The site considered here, on an ABM domain-containing protein from Gordonia, presents a mixed chemical problem. It is mostly helical, and its small and nonpolar residues lie among acidic and basic ones. A binder has to cover the nonpolar surface while leaving the neighbouring charges with suitable partners or access to water. The starting design is a helical minibinder of 82 residues. All structures and binding effects described here are computed, and none has been measured.

The target sequence is: MNENEIVMIATFPNIPEENVAAFTAAVAESLDAVRTEKGNLQYDWFMDDDRSRCVVLERYRDAAAVVEHVGNVAEVLPRLAQLGGGVEIDVLGTLPADLHAALESRVRAIHGLVAGK

The starting binder sequence is: GFEERVEEFREALRRHLPPSKVDEVEFLVRSVARAARSSDPREEIKIMYHLVAYVLREEGVSEEGVEEVLDALIDVIKVVLS

A model of the two together, with the target as the first chain:
């Protein structure tokens, strides 16, 4: 990944069976909300076999792309979290300190790049 | 209304930022309306407020300028939450 790119791994750790349909609809809404984001380079949603847990792989060109994305999903993300047992976000790469501070309630951990191919 | 408060906010931005950055920050301010419709509006609006501050500081706006712009943002937030 490029030096300025920021990867986010968002986890919705517990989707009760009664919430699966609403959660899945909100995923489609999220994909709609981000379709104009040129700096959103990857936005892939994964579920386990029993659809009780969801992991999202997100890759952003830079910090400005992250800012745009947070604004775009401001309505739908809290609903996904409510349906999916909260949201836990881990960052891979470098998140500027001031941006981390602005998102501190949402970011669980940051892991910097130490090696790659 | 909302559009009038956003225009006042744009005027504050123009005193501190180049045109391309004014548009970027205005996008975030309009995201405040999305945040207000969310299931956790106070938390989402708080995040938007801090993102505006982040962008201003990245552009080198003085703390006095940041306060001026954030005060105008508060007026937008009041309309959205009223």
């Amino acid at each position: 990944m490029n030096e300025n790119e920021i990867v986010m791994i968002a986890t919705f750790p517990n989707i009760p069976e009664e919430n699966v349909a609403a959660f899945t609809a909100a995923v489609a809404e999220s994909l709609d909300a981000v379709r104009t984001e040129k700096g959103n380079l990857q936005y892939d949603w994964f579920m386990d076999d029993d659809r009780s847990r969801c992991v999202v792989l997100e890759r952003y060109r830079d910090a400005a792309a992250v800012v745009e994305h947070v604004g775009n999903v401001a309505e739908v993300l809290p609903r996904l979290a409510q349906l999916g047992g909260g949201v836990e976000i881990d960052v891979l790469g470098t998140l500027p300190a001031d941006l981390h501070a602005a998102l501190e309630s949402r970011v669980r951990a940051i892991h910097g790049l130490v090696a790659g191919k | 209304g909302f559009e009038e408060r956003v225009e006042e906010f744009r005027e504050a931005l123009r005193r501190h930022l180049p045109p391309s950055k004014v548009d970027e920050v205005e996008f975030l301010v309009r995201s405040v309306a999305r945040a207000a419709r969310s299931s956790d509006p106070r938390e989402e609006i708080k995040i938007m407020y801090h993102l505006v501050a982040y962008v201003l500081r990245e552009e080198g706006v003085s703390e006095e300028g940041v306060e001026e712009v954030l005060d105008a943002l508060i007026d937008v937030i009041k309309v959205v939450l009223s």

The binder's second helix follows the target from V67 to P78. Along it, F27 lies against target E68 and N72, S31 and R34 hydrogen-bond to the backbone of G71, and R37 pairs with E75. On the third helix, L51 and Y54 cover nonpolar surface around target V67, while E43 and E44 reach S105 and R106. Every residue named with a number of 63 or above belongs to the target, and those with lower numbers belong to the binder. Each candidate is made from, and compared with, the best design so far, called the reference.

The first candidate combines A35F, E44Q and Y54V, and predicted affinity decreases sharply. No reliable pose emerges, so only the old contacts can guide interpretation. A35 sits at the edge of target A74, E44 forms a salt bridge with R106, and Y54 covers V67, D98 and L99. Added bulk, a lost charge and a lost ring could each contribute.

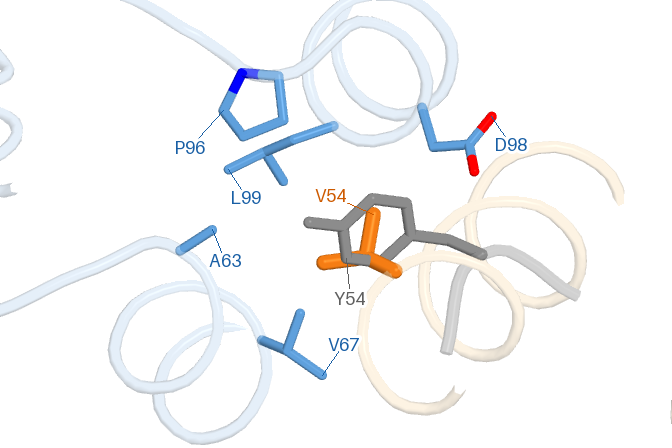
Y54V is shown with target A63, V67, P96, D98 and L99, with the old side chain in gray, the new one in orange and target residues in blue. In every panel, a dashed line is a polar contact in that particular model; the description keeps to bonds found in a majority of the models.

With A35R alone, the modelled interaction becomes much weaker, and again the binder cannot be placed with confidence. The original alanine, on the second helix, only grazes target A74. Although arginine might seem a natural partner for nearby E75, the position probably lacks room for so long a side chain.

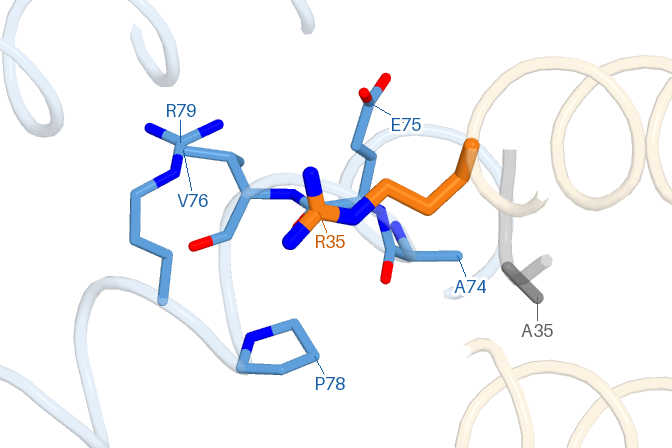
A35R is laid onto the earlier pose, near target A74, E75, P78 and R79.

L28K, R34I and H50F together cause a large decrease in predicted affinity and leave the pose uncertain. Lysine puts a charge where leucine met target V67, isoleucine cannot donate the arginine's hydrogen bond to G71, and phenylalanine replaces a polar ring beside A102. Their separate effects cannot be distinguished.

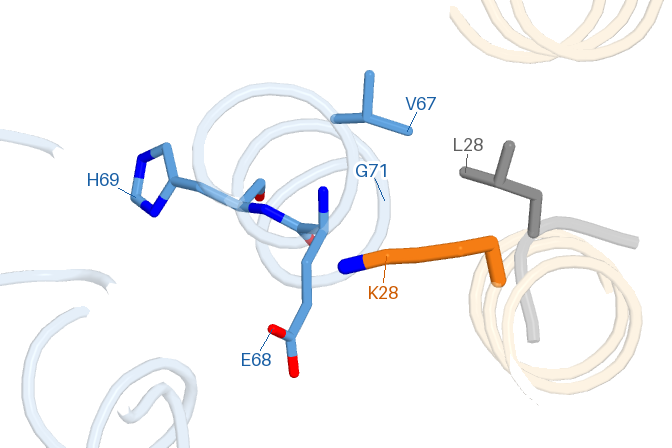
L28K is laid onto the earlier pose, near target V67, E68, H69 and G71.

The combination of F27L, E44R and V55I also makes the modelled interaction far weaker, with no dependable pose. It removes the ring against target E68 and N72, reverses the charge facing R106, and enlarges a residue on the margin of V67. Repulsion between the arginines is plausible, but this candidate does not isolate it.

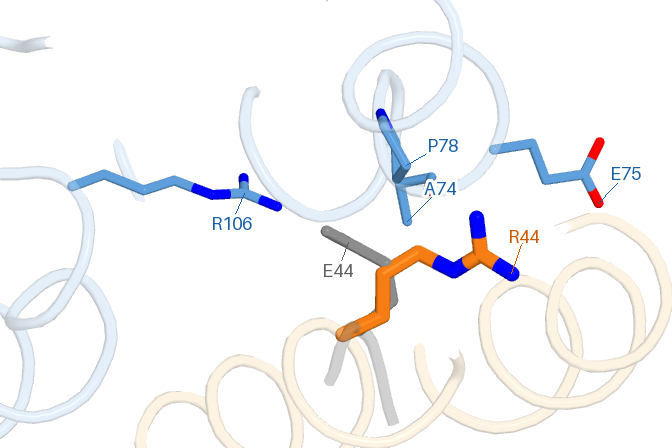
E44R is shown with target A74, E75, P78 and R106.

S39V increases predicted affinity. In the loop between the binder's second and third helices, serine only brushes target P78, R79 and Q82, whereas valine rests against all of them. Its methyl groups probably suit the proline ring and the hydrocarbon stems of the polar residues. This candidate becomes the reference, and V39 is carried forward.

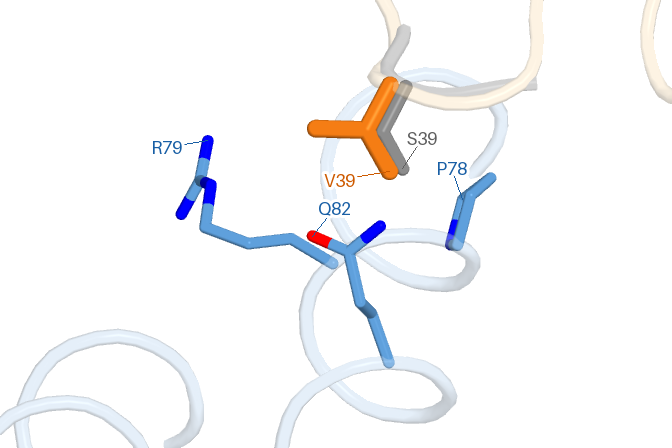
S39V is shown with target P78, R79 and Q82.

Under F27H, the modelled interaction gets weaker. Phenylalanine lay against target E68 and N72, but the smaller histidine scarcely reaches N72. The binder shifts, gaining a salt bridge from R34 to E75 while L28 leaves V67 and S31 leaves G71. In this setting, histidine appears to give up the larger ring's packing without finding a polar partner.

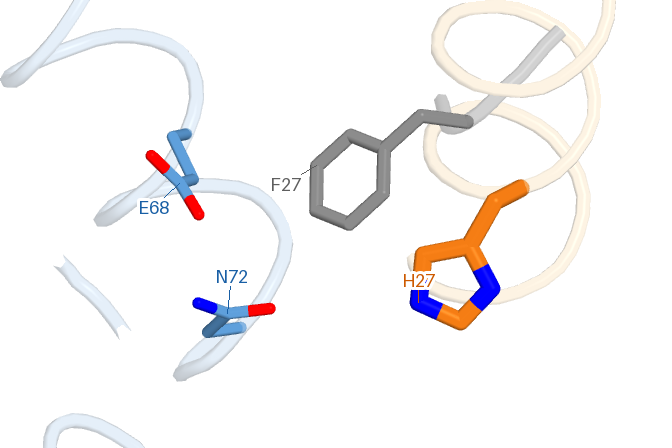
F27H is shown with target E68 and N72.

Predicted affinity decreases with R34N. Arginine on the second helix hydrogen-bonded to the backbone of target G71 and lay along N72; the shorter asparagine bonds to E75 instead. The third helix gains contacts, including Y54 with P96, but F27, L28 and S31 each lose one. Arginine's reach may help keep the second helix seated.

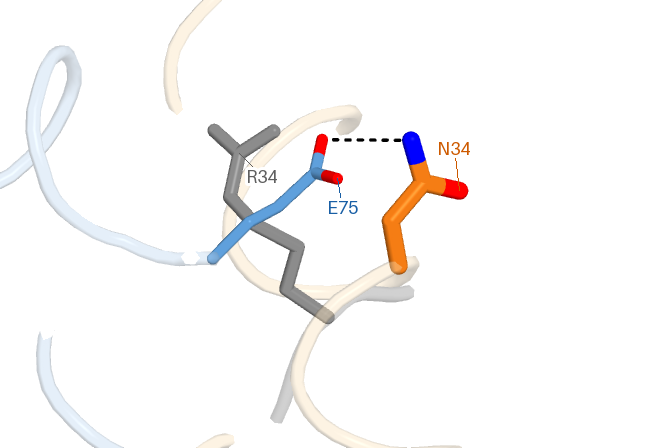
R34N is shown with target E75, with the old binder laid onto the new pose.

A35E produces a much weaker modelled interaction. Glutamate touches more of the target than alanine did, meeting A74, E75 and P78, but its negative charge lies close to that of E75. The pose moves and contacts at F27, L28 and S31 are lost. Repulsion may contribute, yet arginine also fared badly here, which suggests size as the common difficulty.

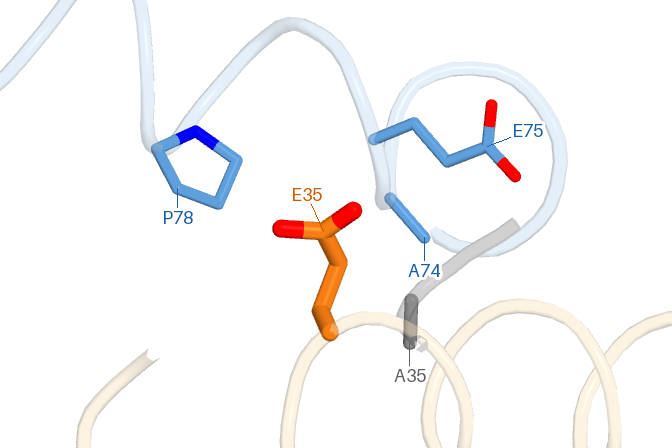
A35E is shown with target A74, E75 and P78.

The mutation F2Y lowers predicted affinity. Neither ring has a lasting target contact from this position on the first helix. The pose nevertheless changes, with R34 and A35 settling against E75 and the hydrogen bonds from S31 and R34 to G71 disappearing. The contacts do not explain how a distant hydroxyl group has this effect.

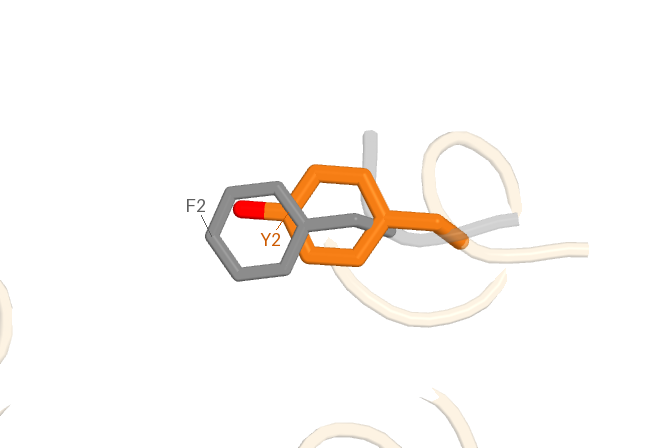
F2Y is shown with the old binder laid onto the new pose, with no target residue close enough to draw.

When S31P, R34N and L51Y are combined, predicted affinity falls steeply and the pose is unresolved. Proline removes the hydroxyl that could bond to target G71 and tends to disrupt a helix. Tyrosine may crowd the patch of V67, V70 and L103 that leucine occupied. Only R34N has been tried separately, and it was unfavourable too.

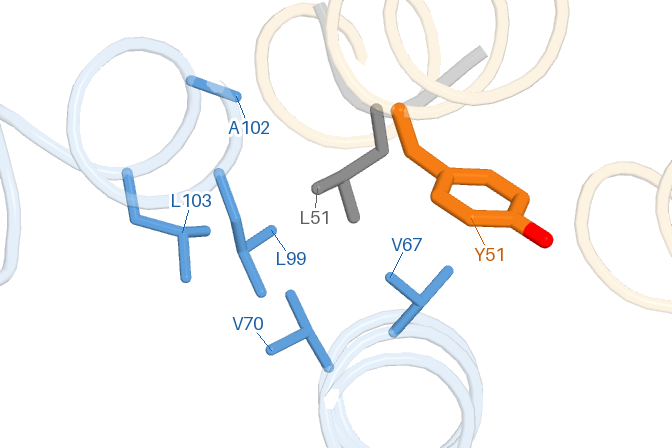
L51Y is laid onto the earlier pose, near target V67, V70, L99, A102 and L103.

F27H, I45G and L51I leave predicted affinity essentially unchanged, and the reference is kept. Histidine again hardly touches target N72, and position 45 has no persistent contact before or after. Isoleucine preserves leucine's packing on V67 and V70, exchanging L103 for A102, while R34 moves from G71 to E75. Since F27H alone was unfavourable, its partners may offset it, though their shares are unknown.

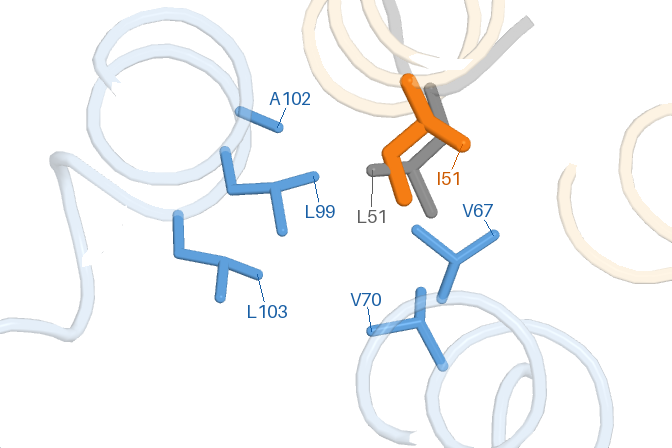
L51I is shown with target V67, V70, L99, A102 and L103.

E44Q by itself weakens the modelled interaction. At the start of the third helix, glutamate rests on target P78 and forms a salt bridge with R106, whereas glutamine only skims both. Contacts at F27, L28 and S31 also go. Because the two side chains are nearly the same size, the negative charge is probably what matters.

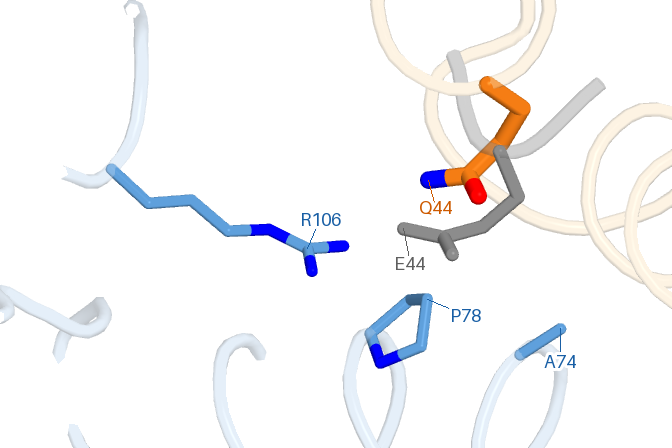
E44Q is shown with target A74, P78 and R106.

A large decrease in predicted affinity follows I47F. Isoleucine on the third helix lightly touches target V70, A102, L103, S105 and R106, and phenylalanine presses more closely on most of them. On the second helix, however, F27 loses E68, L28 loses V67 and S31 loses its bond to G71. The ring may act as a wedge, although similar losses accompany milder outcomes and cannot alone explain the size of this one.

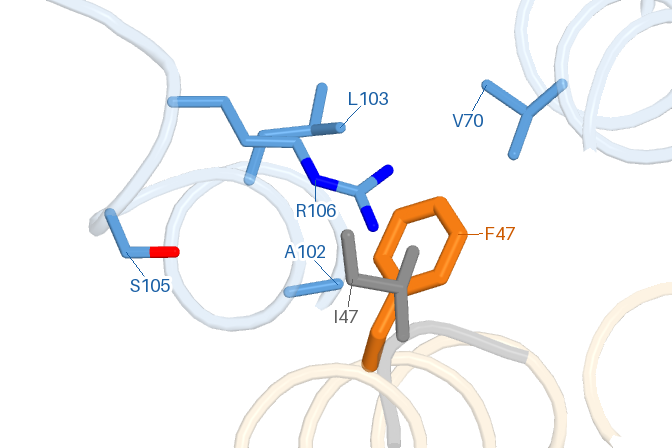
I47F is shown with target V70, A102, L103, S105 and R106.

With S38T, M48I and Y54F, the modelled interaction gets weaker. Serine touched target E75 and P78, and methionine reached V70, G71 and A74, but neither of their beta-branched replacements holds a contact. Phenylalanine stays on V67 and D98, trading L99 for A63 and P96. The lost packing at positions 38 and 48 is a possible cause, but no mutation is tested separately.

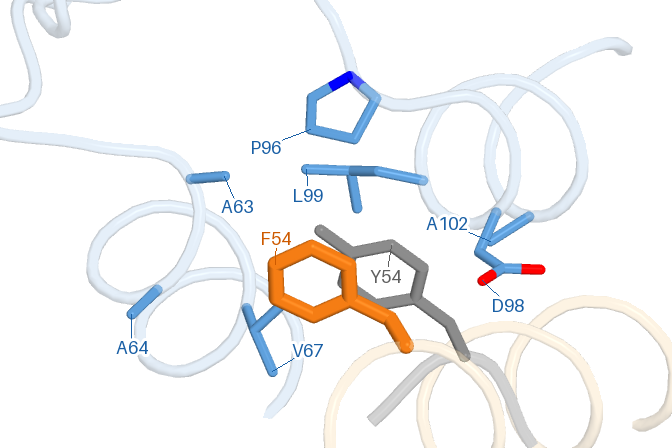
Y54F is shown with nearby target residues, including A63, V67, P96, D98 and L99.

Combining F2Y, F27H and H50G increases predicted affinity. Y2 remains away from the target, but H27 now lies against N72 and hydrogen-bonds to it. Glycine gives up most of the contact that H50 made with A102. Elsewhere, E24 meets E68, L28 moves from V67 to G71, and R34 turns from G71 to E75.

F2Y and F27H were each unfavourable alone, so the gain depends on context. Removing the side chain at position 50 may let the helices settle differently, but H50G is never tried by itself. All three mutations are carried forward in the new reference.

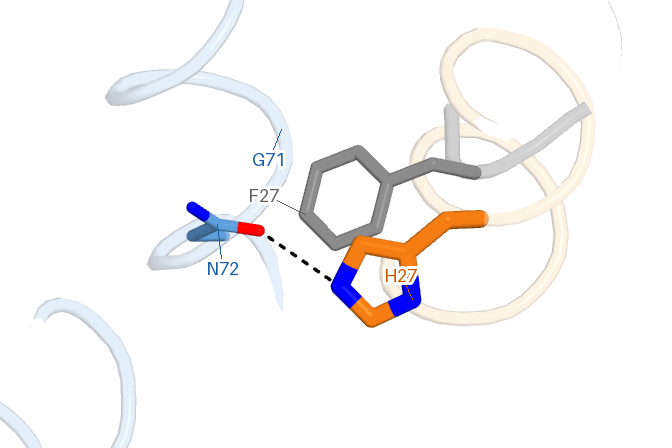
F27H is shown with target G71 and N72, with the old binder laid onto the new pose.

On this background, L28K decreases predicted affinity. Leucine rested on target G71, while lysine finds no stable contact. The binder shifts, separating E24 from E68 and H27 from N72. The surface left exposed by a glycine probably suits a nonpolar side chain better than a flexible, charged one that favours water.

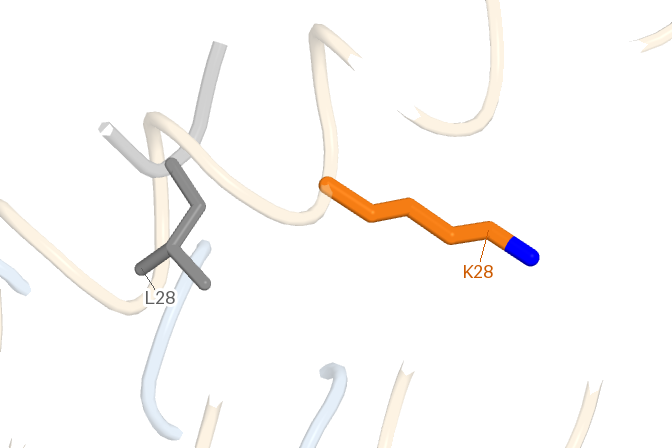
L28K is shown with the old binder laid onto the new pose, with no target residue close enough to draw.

The modelled interaction is far weaker after E43Y. Glutamate, near the start of the third helix, hydrogen-bonds to target S105 and forms a salt bridge with R106. Tyrosine keeps neither interaction, and packing by E24 and H27 is also lost. A neutral ring appears to be a poor substitute for a carboxylate at this polar edge.

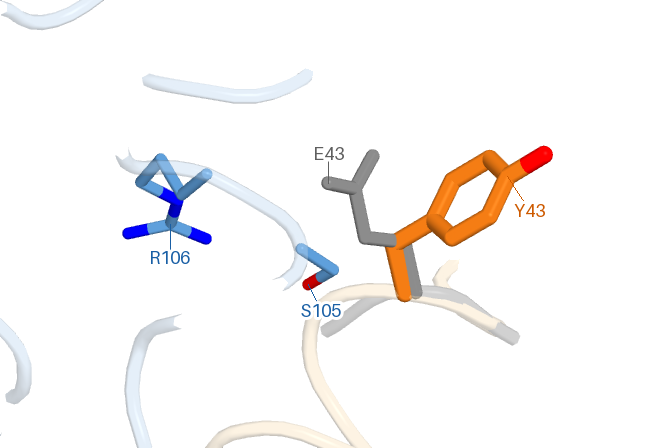
E43Y is shown with target S105 and R106.

G50I sharply lowers predicted affinity, and no trustworthy pose is found. Glycine on the third helix only just touches target A102, so a branched side chain may obstruct the approach of the two helices. Histidine was accommodated here in earlier designs, which suggests that shape and the surrounding pose matter as well as size.

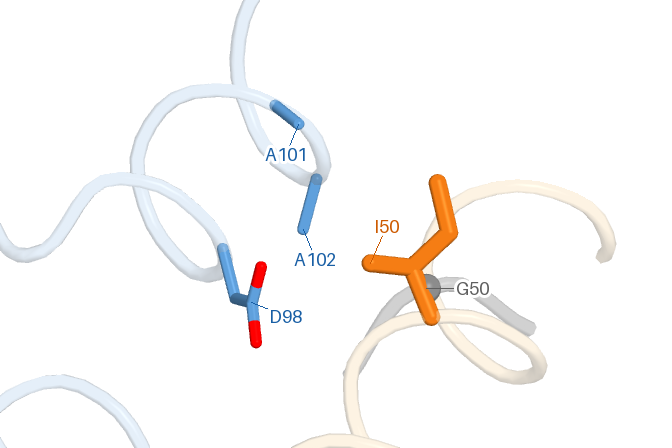
G50I is shown with target D98, A101 and A102.

H27Q, E43D and E59N together make the modelled interaction much weaker. Glutamine loses histidine's hydrogen bond and packing with target N72. Aspartate retains the negative charge but, being shorter, scarcely reaches S105 and R106. Position 59 has no regular target contact in either form, though binder E58 now approaches the like-charged D98. The lost polar contacts are likely contributors, but their effects cannot be separated.

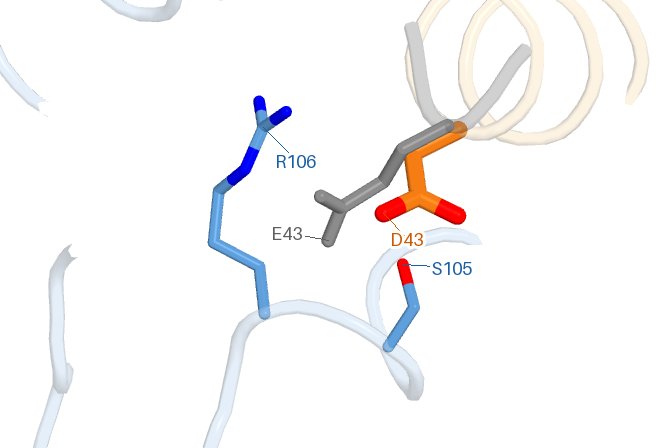
E43D is shown with target S105 and R106.

The best design overall carries F2Y, F27H, S39V and H50G. Its modelled interaction is much stronger than that of the starting design, and its interface is predicted with confidence.

Its sequence is: GYEERVEEFREALRRHLPPSKVDEVEHLVRSVARAARSVDPREEIKIMYGLVAYVLREEGVSEEGVEEVLDALIDVIKVVLS

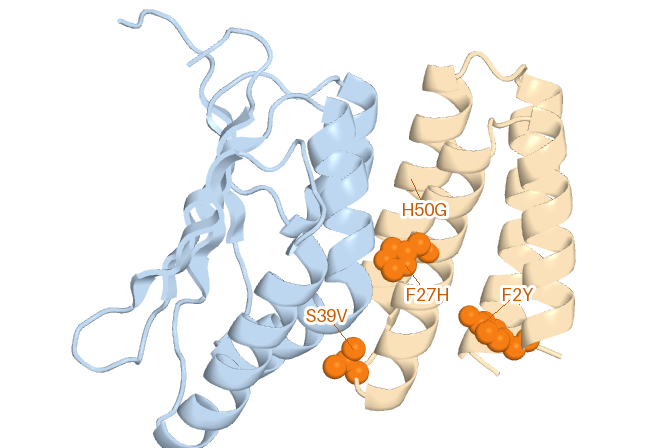
The final complex is shown with the target in pale blue, the binder in pale orange and the side chains that differ from the start as orange spheres.

For this target, the predictions favour a nonpolar centre bordered by well-placed polar groups. Binder L28 covers G71, an aliphatic residue at position 51 meets V70, and an aromatic ring at position 54 spreads over V67, P96, D98 and L99. Valine at position 39, against P78, is the one improvement traced to a single mutation. At one edge, the predictions favour glutamates at positions 43 and 44, with the charge and reach to pair with R106. Along the second helix, E24 and S31 bond to the target backbone at E68 and G71, and R34 pairs with E75. H27 bonds to N72, but is favoured only in the company of Y2 and G50.

The predictions argue against long or charged side chains in place of A35, phenylalanine in place of I47, isoleucine at position 50, lysine at position 28, shortening R34 to asparagine, and neutralising either glutamate facing R106. Additional contact is not sufficient for higher predicted affinity: the favoured side chains appear to be those that fit their own patch while letting both binder helices lie against the target.